Mutating a minibinder against a bacterial pyridoxamine 5'-phosphate oxidase domain protein

The target is a bacterial pyridoxamine 5'-phosphate oxidase N-terminal domain-containing protein.

Target sequence: MLHKMKAFLKEKDMCVLATCLGGKPHCSLMAYVTDDAGEVVYMTTLKDTQKYMNLKENPQVSLLIDNRERMDISRDRTCALTVSGSYFPPMDPQEKKSILSKISQKHSHLAQLVNDPRAEVLCIRIESFLLLEGALDAHFERVS

Starting minibinder, 70 residues: MENLTFEEIKEEIKTMAEQLIDYAEENGIDPSQFIAYLEKADNMEEDDAYVVRSYLFRIMENYGIEFEAS

In silico complex, binder last:
């Protein structure tokens, strides 16, 4: 099951990021890439955003990945992957630059965001997965 | 590609959403998510707008829909 969840994560490239500070949640659509092992999710955002400020105070996040872009599938064949994880910053400016390059390569329409001087990199260490296939088929895996 | 202003990005989101609504209706597909983006475009934060534009553009490319700037 864990292999299937990681494969779904690596196949997709968009998610909803949920952050929370002071009991107040915030959701936004995010473009992402992963490391090769499917253990870290990388995203970019602009500094001085609510999501970035939330993460600096509370690193706990949830990600929702689904197949909403598929206009040709029925509702009962939808998949949703929930990822629980923790934010951490890139180690240094070199790693930040490398991650931004990977995002730009995967997301051909995001060059302007990636090159924005306000761009910040988010790294998310994956802690658990919950896969829902259709309405009734749910699977949970903790990453050890 | 040349850089767009934040206002130009919002206008492209609206144009793409309208084209995707038309495509969905012509093909018997539920247009609801694209209607939602059309309605929300003027109230997006700038970082969200970059990502939503990219998302809609990728859907259009995947279904062979040519972007028609207005």
């Amino acid at each position: 099951m864990l292999h299937k969840m990681k494969a779904f994560l690596k196949e997709k490239d968009m998610c909803v990021l949920a952050t929370c500070l002071g009991g107040k949640p915030h959701c936004s659509l995010m473009a992402y890439v992963t490391d090769d092992a499917g253990e870290v999710v990388y995203m970019t955002t602009l500094k001085d955003t609510q999501k970035y400020m939330n993460l600096k105070e509370n690193p706990q996040v949830s990600l929702l990945i689904d197949n909403r872009e598929r206009m040709d599938i029925s509702r009962d064949r939808t998949c949703a992957l929930t990822v629980s994880g923790s934010y951490f910053p890139p180690m240094d400016p070199q790693e930040k630059k490398s991650i931004l390059s990977k995002i730009s390569q995967k997301h051909s329409h995001l060059a302007q965001l990636v090159n924005d001087p306000r761009a910040e990199v988010l790294c998310i260490r994956i802690e658990s997965f919950l896969l829902l296939e259709g309405a009734l088929d749910a699977h949970f895996e903790r990453v050890s | 590609m040349e850089n767009l202003t934040f206002e130009e990005i919002k206008e492209e989101i609206k144009t793409m959403a309208e084209q995707l609504i038309d495509y969905a209706e012509e093909n018997g597909i539920d247009p609801s998510q694209f209607i939602a983006y059309l309605e929300k475009a003027d109230n997006m934060e700038e970082d969200d707008a970059y990502v939503v534009r990219s998302y809609l553009f990728r859907i259009m490319e995947n279904y062979g829909i040519e972007f028609e700037a207005s």

All structures and outcomes here are computed predictions, untested by experiment.

The first mutant pairs E2K with R58K and is flagged for a predicted affinity gain over the starting design. On binder helix 3, Lys58 keeps the salt bridge that arginine makes to target Asp13 and adds a hydrogen bond to target His107. Binder loop position 2 has no steady contact either way, so R58K is the likelier cause, though neither is tested alone. Both carry forward into the incumbent, the best design so far.

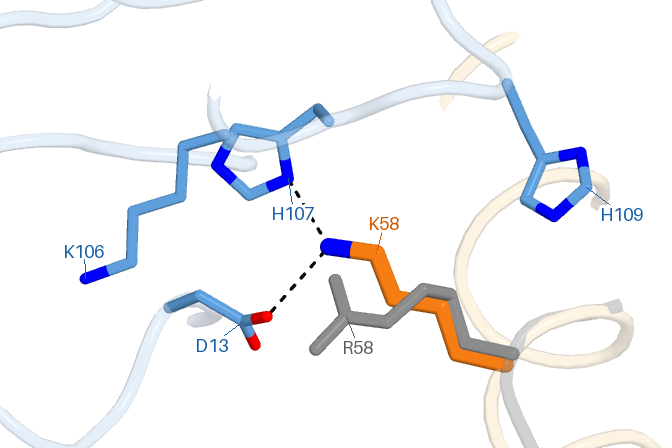
R58K near target Asp13, Lys106, His107 and His109, with the old side chain gray, the new one orange and target residues blue. Only one of the repeated predictions is pictured each time, with dashes for its possible hydrogen bonds; the text counts only contacts that most of the models share.

With Q33R in place, predicted binding falls. Glutamine and arginine at this helix 2 position both hydrogen bond to the backbone of target Arg68, but binder Tyr23, Tyr55 and Ile59 lose touch with target Met71, Arg68 and Glu69, respectively. A longer, positive side chain beside a target arginine may unsettle the surrounding packing. The incumbent keeps Gln33.

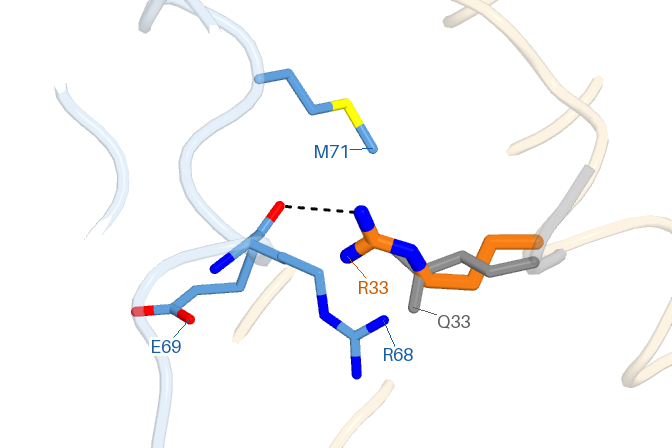
Q33R with target Arg68, Glu69 and Met71.

The modelled outcome of L4Y with R53T is a much less stable complex. Binder loop residue 4 retains its backbone hydrogen bond to target Gln112, while Thr53 on helix 3 gives up arginine's glancing contact with target His109. Binder Glu61 also loses its hydrogen bond and packing with that histidine, which may outweigh new contacts from binder Asp47 and Val51. Neither mutation is kept.

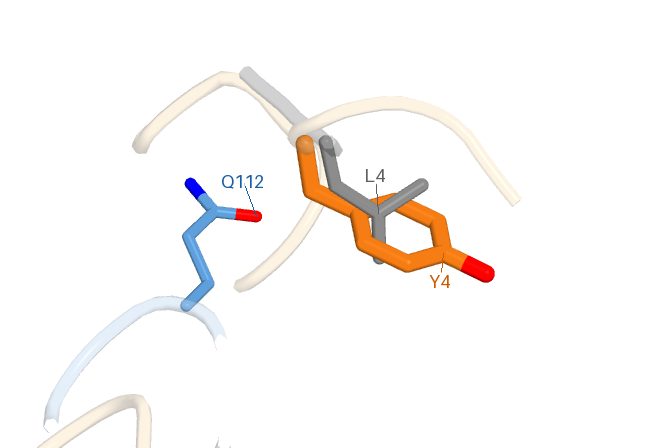
L4Y beside target Gln112.

In this binder, F57V plus I59M sharply reduces predicted binding. On helix 3, Val57 still meets target His109, but Met59 loses isoleucine's contact with target Glu69. Binder Tyr23 and Phe34 also come away from target Met71, and binder Gln33 loses its hydrogen bond. The branched isoleucine may brace this patch, although the smaller residue at 57 could share the blame. The incumbent stays.

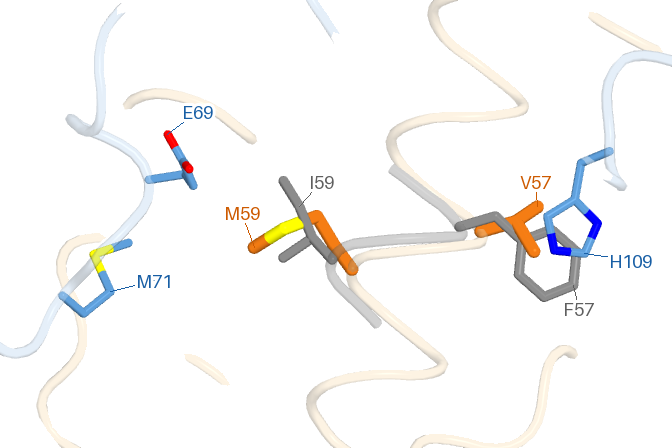
I59M and F57V with target Glu69, Met71 and His109.

The binder with Y50M is expected to bind about as avidly as the incumbent. Methionine on helix 3 lies against target Gln112 and Leu113 as tyrosine does, without the hydrogen bond to Gln112, and nearby contacts shuffle around target Leu46 and Thr49. Packing seems to matter more here than that bond. The binder retains Tyr50.

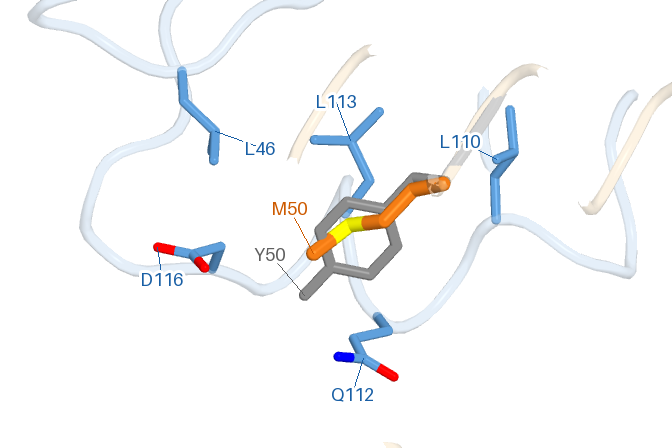
Y50M among target Leu46, Leu110, Gln112, Leu113 and Asp116.

The variant with M1S and N62R is predicted to bind more strongly. Binder position 1 makes no steady contact before or after. On helix 3, Arg62 reaches target Arg70, whereas asparagine has no lasting partner. This brings like charges together, but arginines can stack their flat guanidinium groups, so packing may outweigh repulsion. The two mutations are not tested separately, and both join the incumbent.

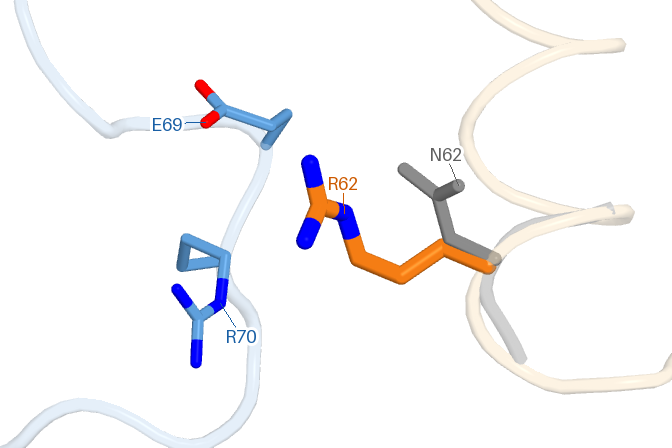
N62R beside target Glu69 and Arg70.

Combining D48Y and S54G raises a flag for a large predicted affinity loss. In the incumbent's helix 3, Asp48 forms a salt bridge with target Lys51 and Ser54 rests against target Leu110. The mutant cannot be placed reliably on the target, so its contacts are unknown. Tyrosine removes a complementary charge and glycine tends to weaken helices, so either could hurt. Both are dropped.

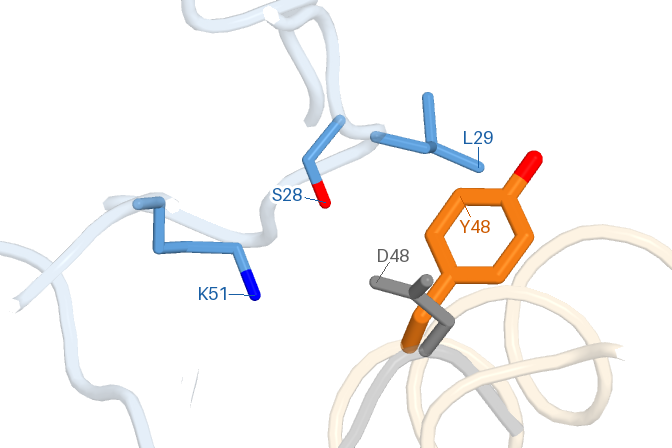
D48Y with target Ser28, Leu29 and Lys51.

With I29Y in place, computed binding rises. Isoleucine in this binder loop touches only target Met71, while tyrosine covers both Met71 and Asp72. The larger, flat ring presumably helps by extending an existing patch of packing. Tyr29 becomes part of the incumbent.

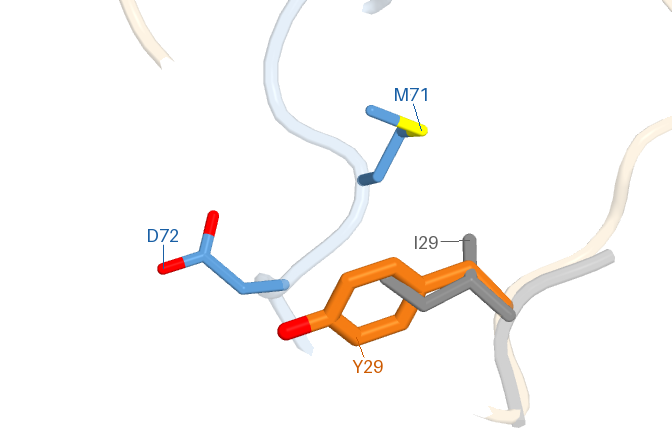
I29Y beside target Met71 and Asp72.

E46D leaves the modelled stability of the complex about unchanged. The shorter acid on helix 3 keeps the salt bridge to target Arg118 and no longer sits near the like charge of target Asp116. Meanwhile, binder Tyr50 switches its hydrogen bond from target Gln112 to Asp116. Either acid seems to serve, and the incumbent keeps Glu46.

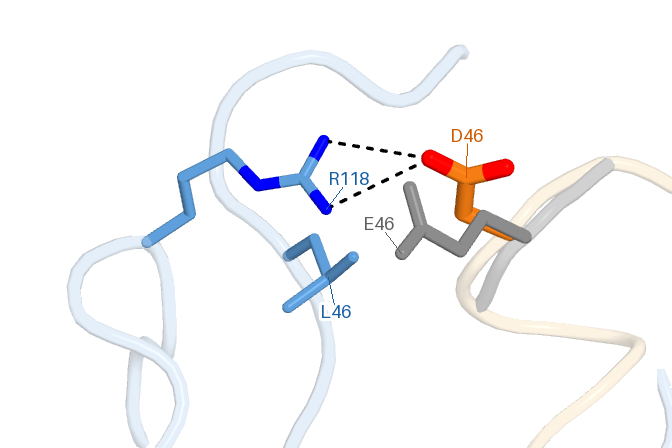
E46D with target Leu46 and Arg118.

In this binder, Y50V together with Y63M greatly reduces predicted binding. Both sit on helix 3. Val50 only grazes target Leu110 and Leu113, losing tyrosine's hold on target Gln112. Binder Met63 still touches target Met71, but loses the hydrogen bond to its backbone and all contact with target Asp72. Valine is probably too short, and methionine lacks the hydroxyl those bonds rely on. Neither is adopted.

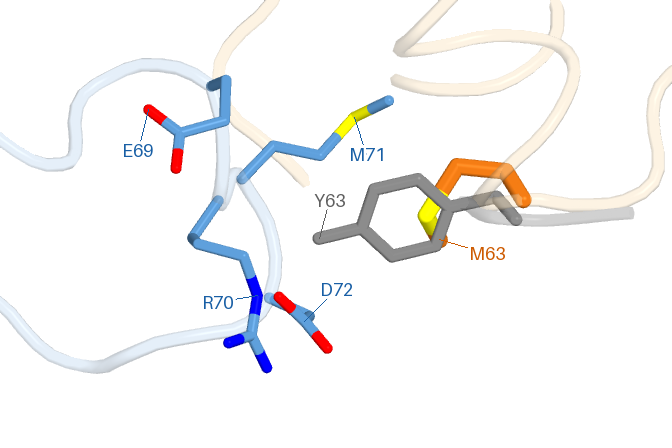
Y63M near target Glu69, Arg70, Met71 and Asp72.

The binder carrying L4D and F34T is expected to bind less avidly than the incumbent. The backbone hydrogen bond between binder residue 4 and target Gln112 again survives. On helix 2, Thr34 keeps phenylalanine's contact with target Met71, adds target Arg68 and Glu69, and hydrogen bonds to the Arg68 backbone. However, binder Gln33 and Tyr55 let go of Arg68, so the new contacts may merely displace old ones. The incumbent stands.

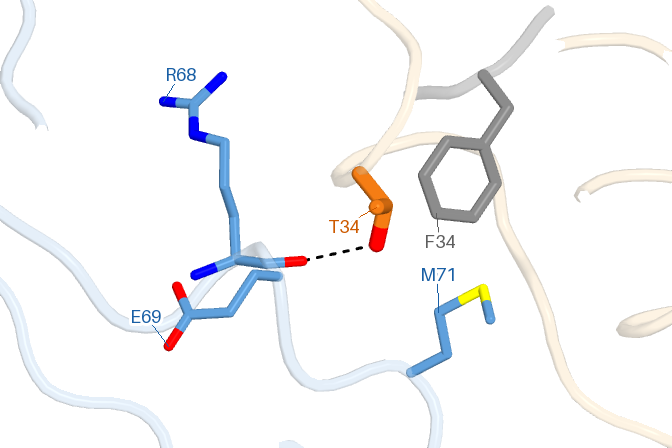
F34T with target Arg68, Glu69 and Met71, the old binder laid onto the new pose.

The Y55D and F57N variant probably binds far less strongly, going by the prediction. On helix 3, Tyr55 spans target Met14, Leu29 and Arg68, whereas aspartate reaches only Met14. Binder Asn57 still contacts target His109. Putting a small, charged group against a largely hydrophobic surface is a plausible cost, though losing the ring at 57 may add to it. Both aromatics stay.

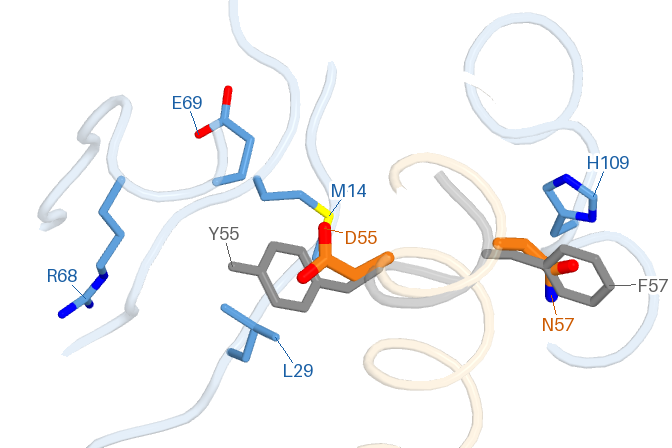
Y55D and F57N with target Met14, Leu29, Arg68, Glu69 and His109.

Q33F with I59L is flagged for a steep drop in predicted affinity. Binder Phe33 lies against target Arg68 and Glu69 but cannot make glutamine's hydrogen bond to the Arg68 backbone, while binder Leu59 preserves the Glu69 contact. Binder Tyr29 loses target Asp72, and binder Tyr55 loses target Arg68, suggesting a poorer fit along this target loop. The pair is discarded.

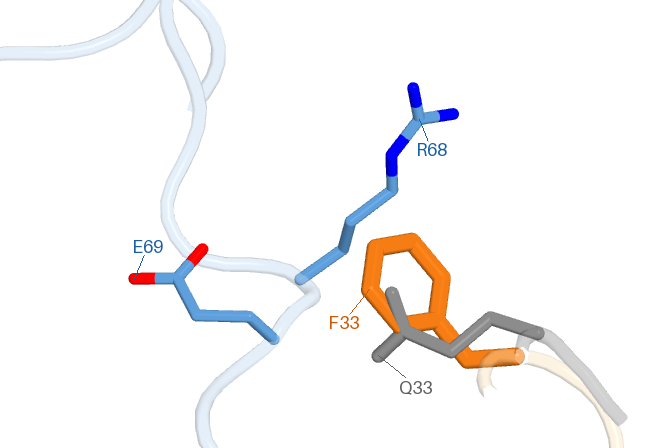
Q33F beside target Arg68 and Glu69.

With Y29F in place, predicted binding stays roughly level. Phenylalanine in the binder loop covers target Met71 and Asp72 just as tyrosine does. This suggests that the earlier gain over isoleucine comes from the ring, with little owed to the hydroxyl. The incumbent retains Tyr29.

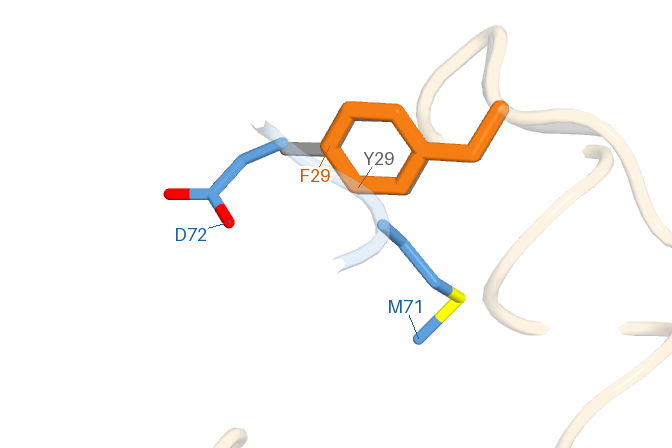
Y29F beside target Met71 and Asp72.

The computed outcome of Y50F is a complex about as stable as before. Binder Phe50 loses the hydrogen bond to target Gln112 but still sits against Gln112 and Leu113. As with methionine, a large hydrophobic side chain appears sufficient, which also fits valine's poor reach. The incumbent is unchanged.

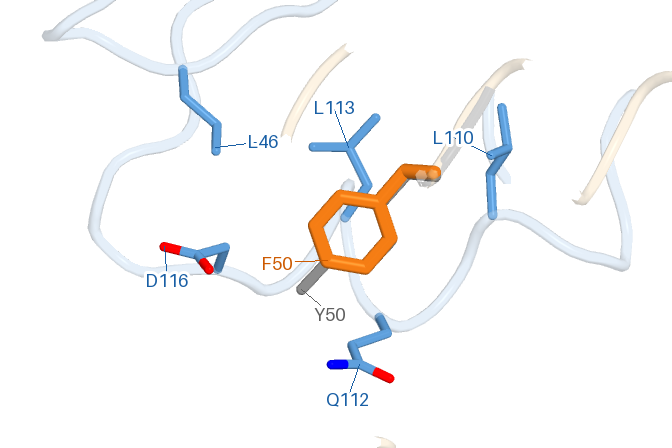
Y50F among target Leu46, Leu110, Gln112, Leu113 and Asp116.

In this binder, A24N plus Y63F severely reduces predicted binding. In the incumbent, Ala24 on helix 1 just brushes target Met71, while Tyr63 hydrogen bonds to that residue's backbone and to target Asp72. No dependable bound arrangement emerges for the mutant. The missing hydroxyl is a reasonable suspect, but so is crowding from the asparagine. Neither mutation carries forward.

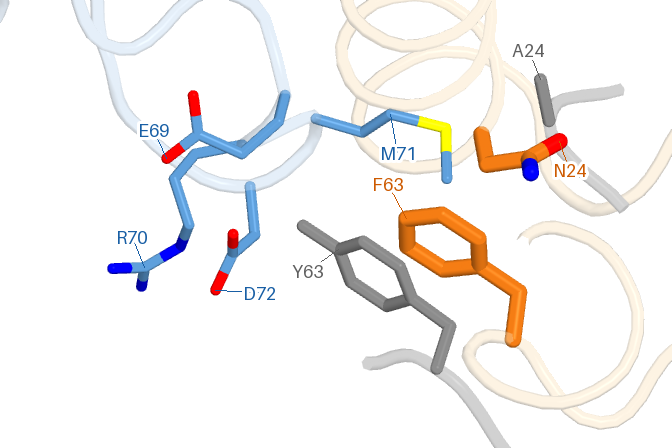
Y63F and A24N with target Glu69, Arg70, Met71 and Asp72, the variant laid onto the earlier design's pose.

The best design overall carries M1S, E2K, I29Y, R58K and N62R. It is predicted to bind far better than the starting design, and its interface is modelled with confidence.

Final sequence: SKNLTFEEIKEEIKTMAEQLIDYAEENGYDPSQFIAYLEKADNMEEDDAYVVRSYLFKIMERYGIEFEAS

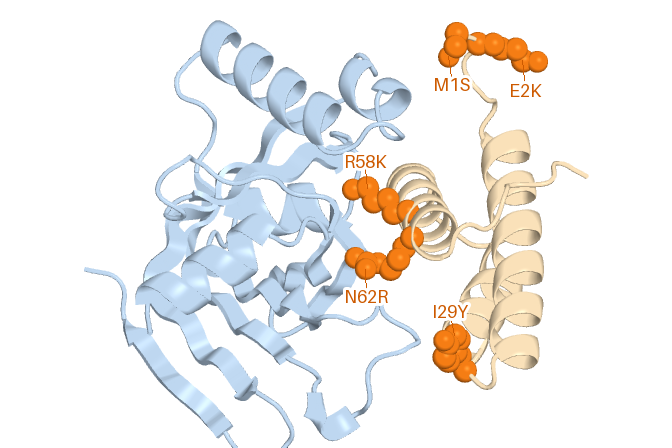
The whole final complex, with the target pale blue, the binder pale orange and side chains that differ from the start as orange spheres.

The predictions favor a binder whose helix 3 carries most of the interface. At one end, acids at binder positions 46 to 48 meet target Arg118 and Lys51, with either acid acceptable at 46. Binder position 50 suits tyrosine, phenylalanine or methionine, and binder Val51 and Tyr55 cover the hydrophobic surface around target Leu29. Further along, binder Phe57 and Glu61 engage target His109. Lysine at 58, facing target Asp13 and His107, and arginine at 62, against target Arg70, also appear favored, though each arrives with a second mutation.

For the target loop from Arg68 to Asp72, the predictions favor an aromatic ring at binder position 29 and glutamine over arginine at 33. Paired mutations suggest, less certainly, keeping binder Phe34, Ile59 and the hydrogen-bonding Tyr63. With the same caution, they argue against swapping interface aromatics for small or charged residues, removing the acid at 48, or putting glycine in helix 3.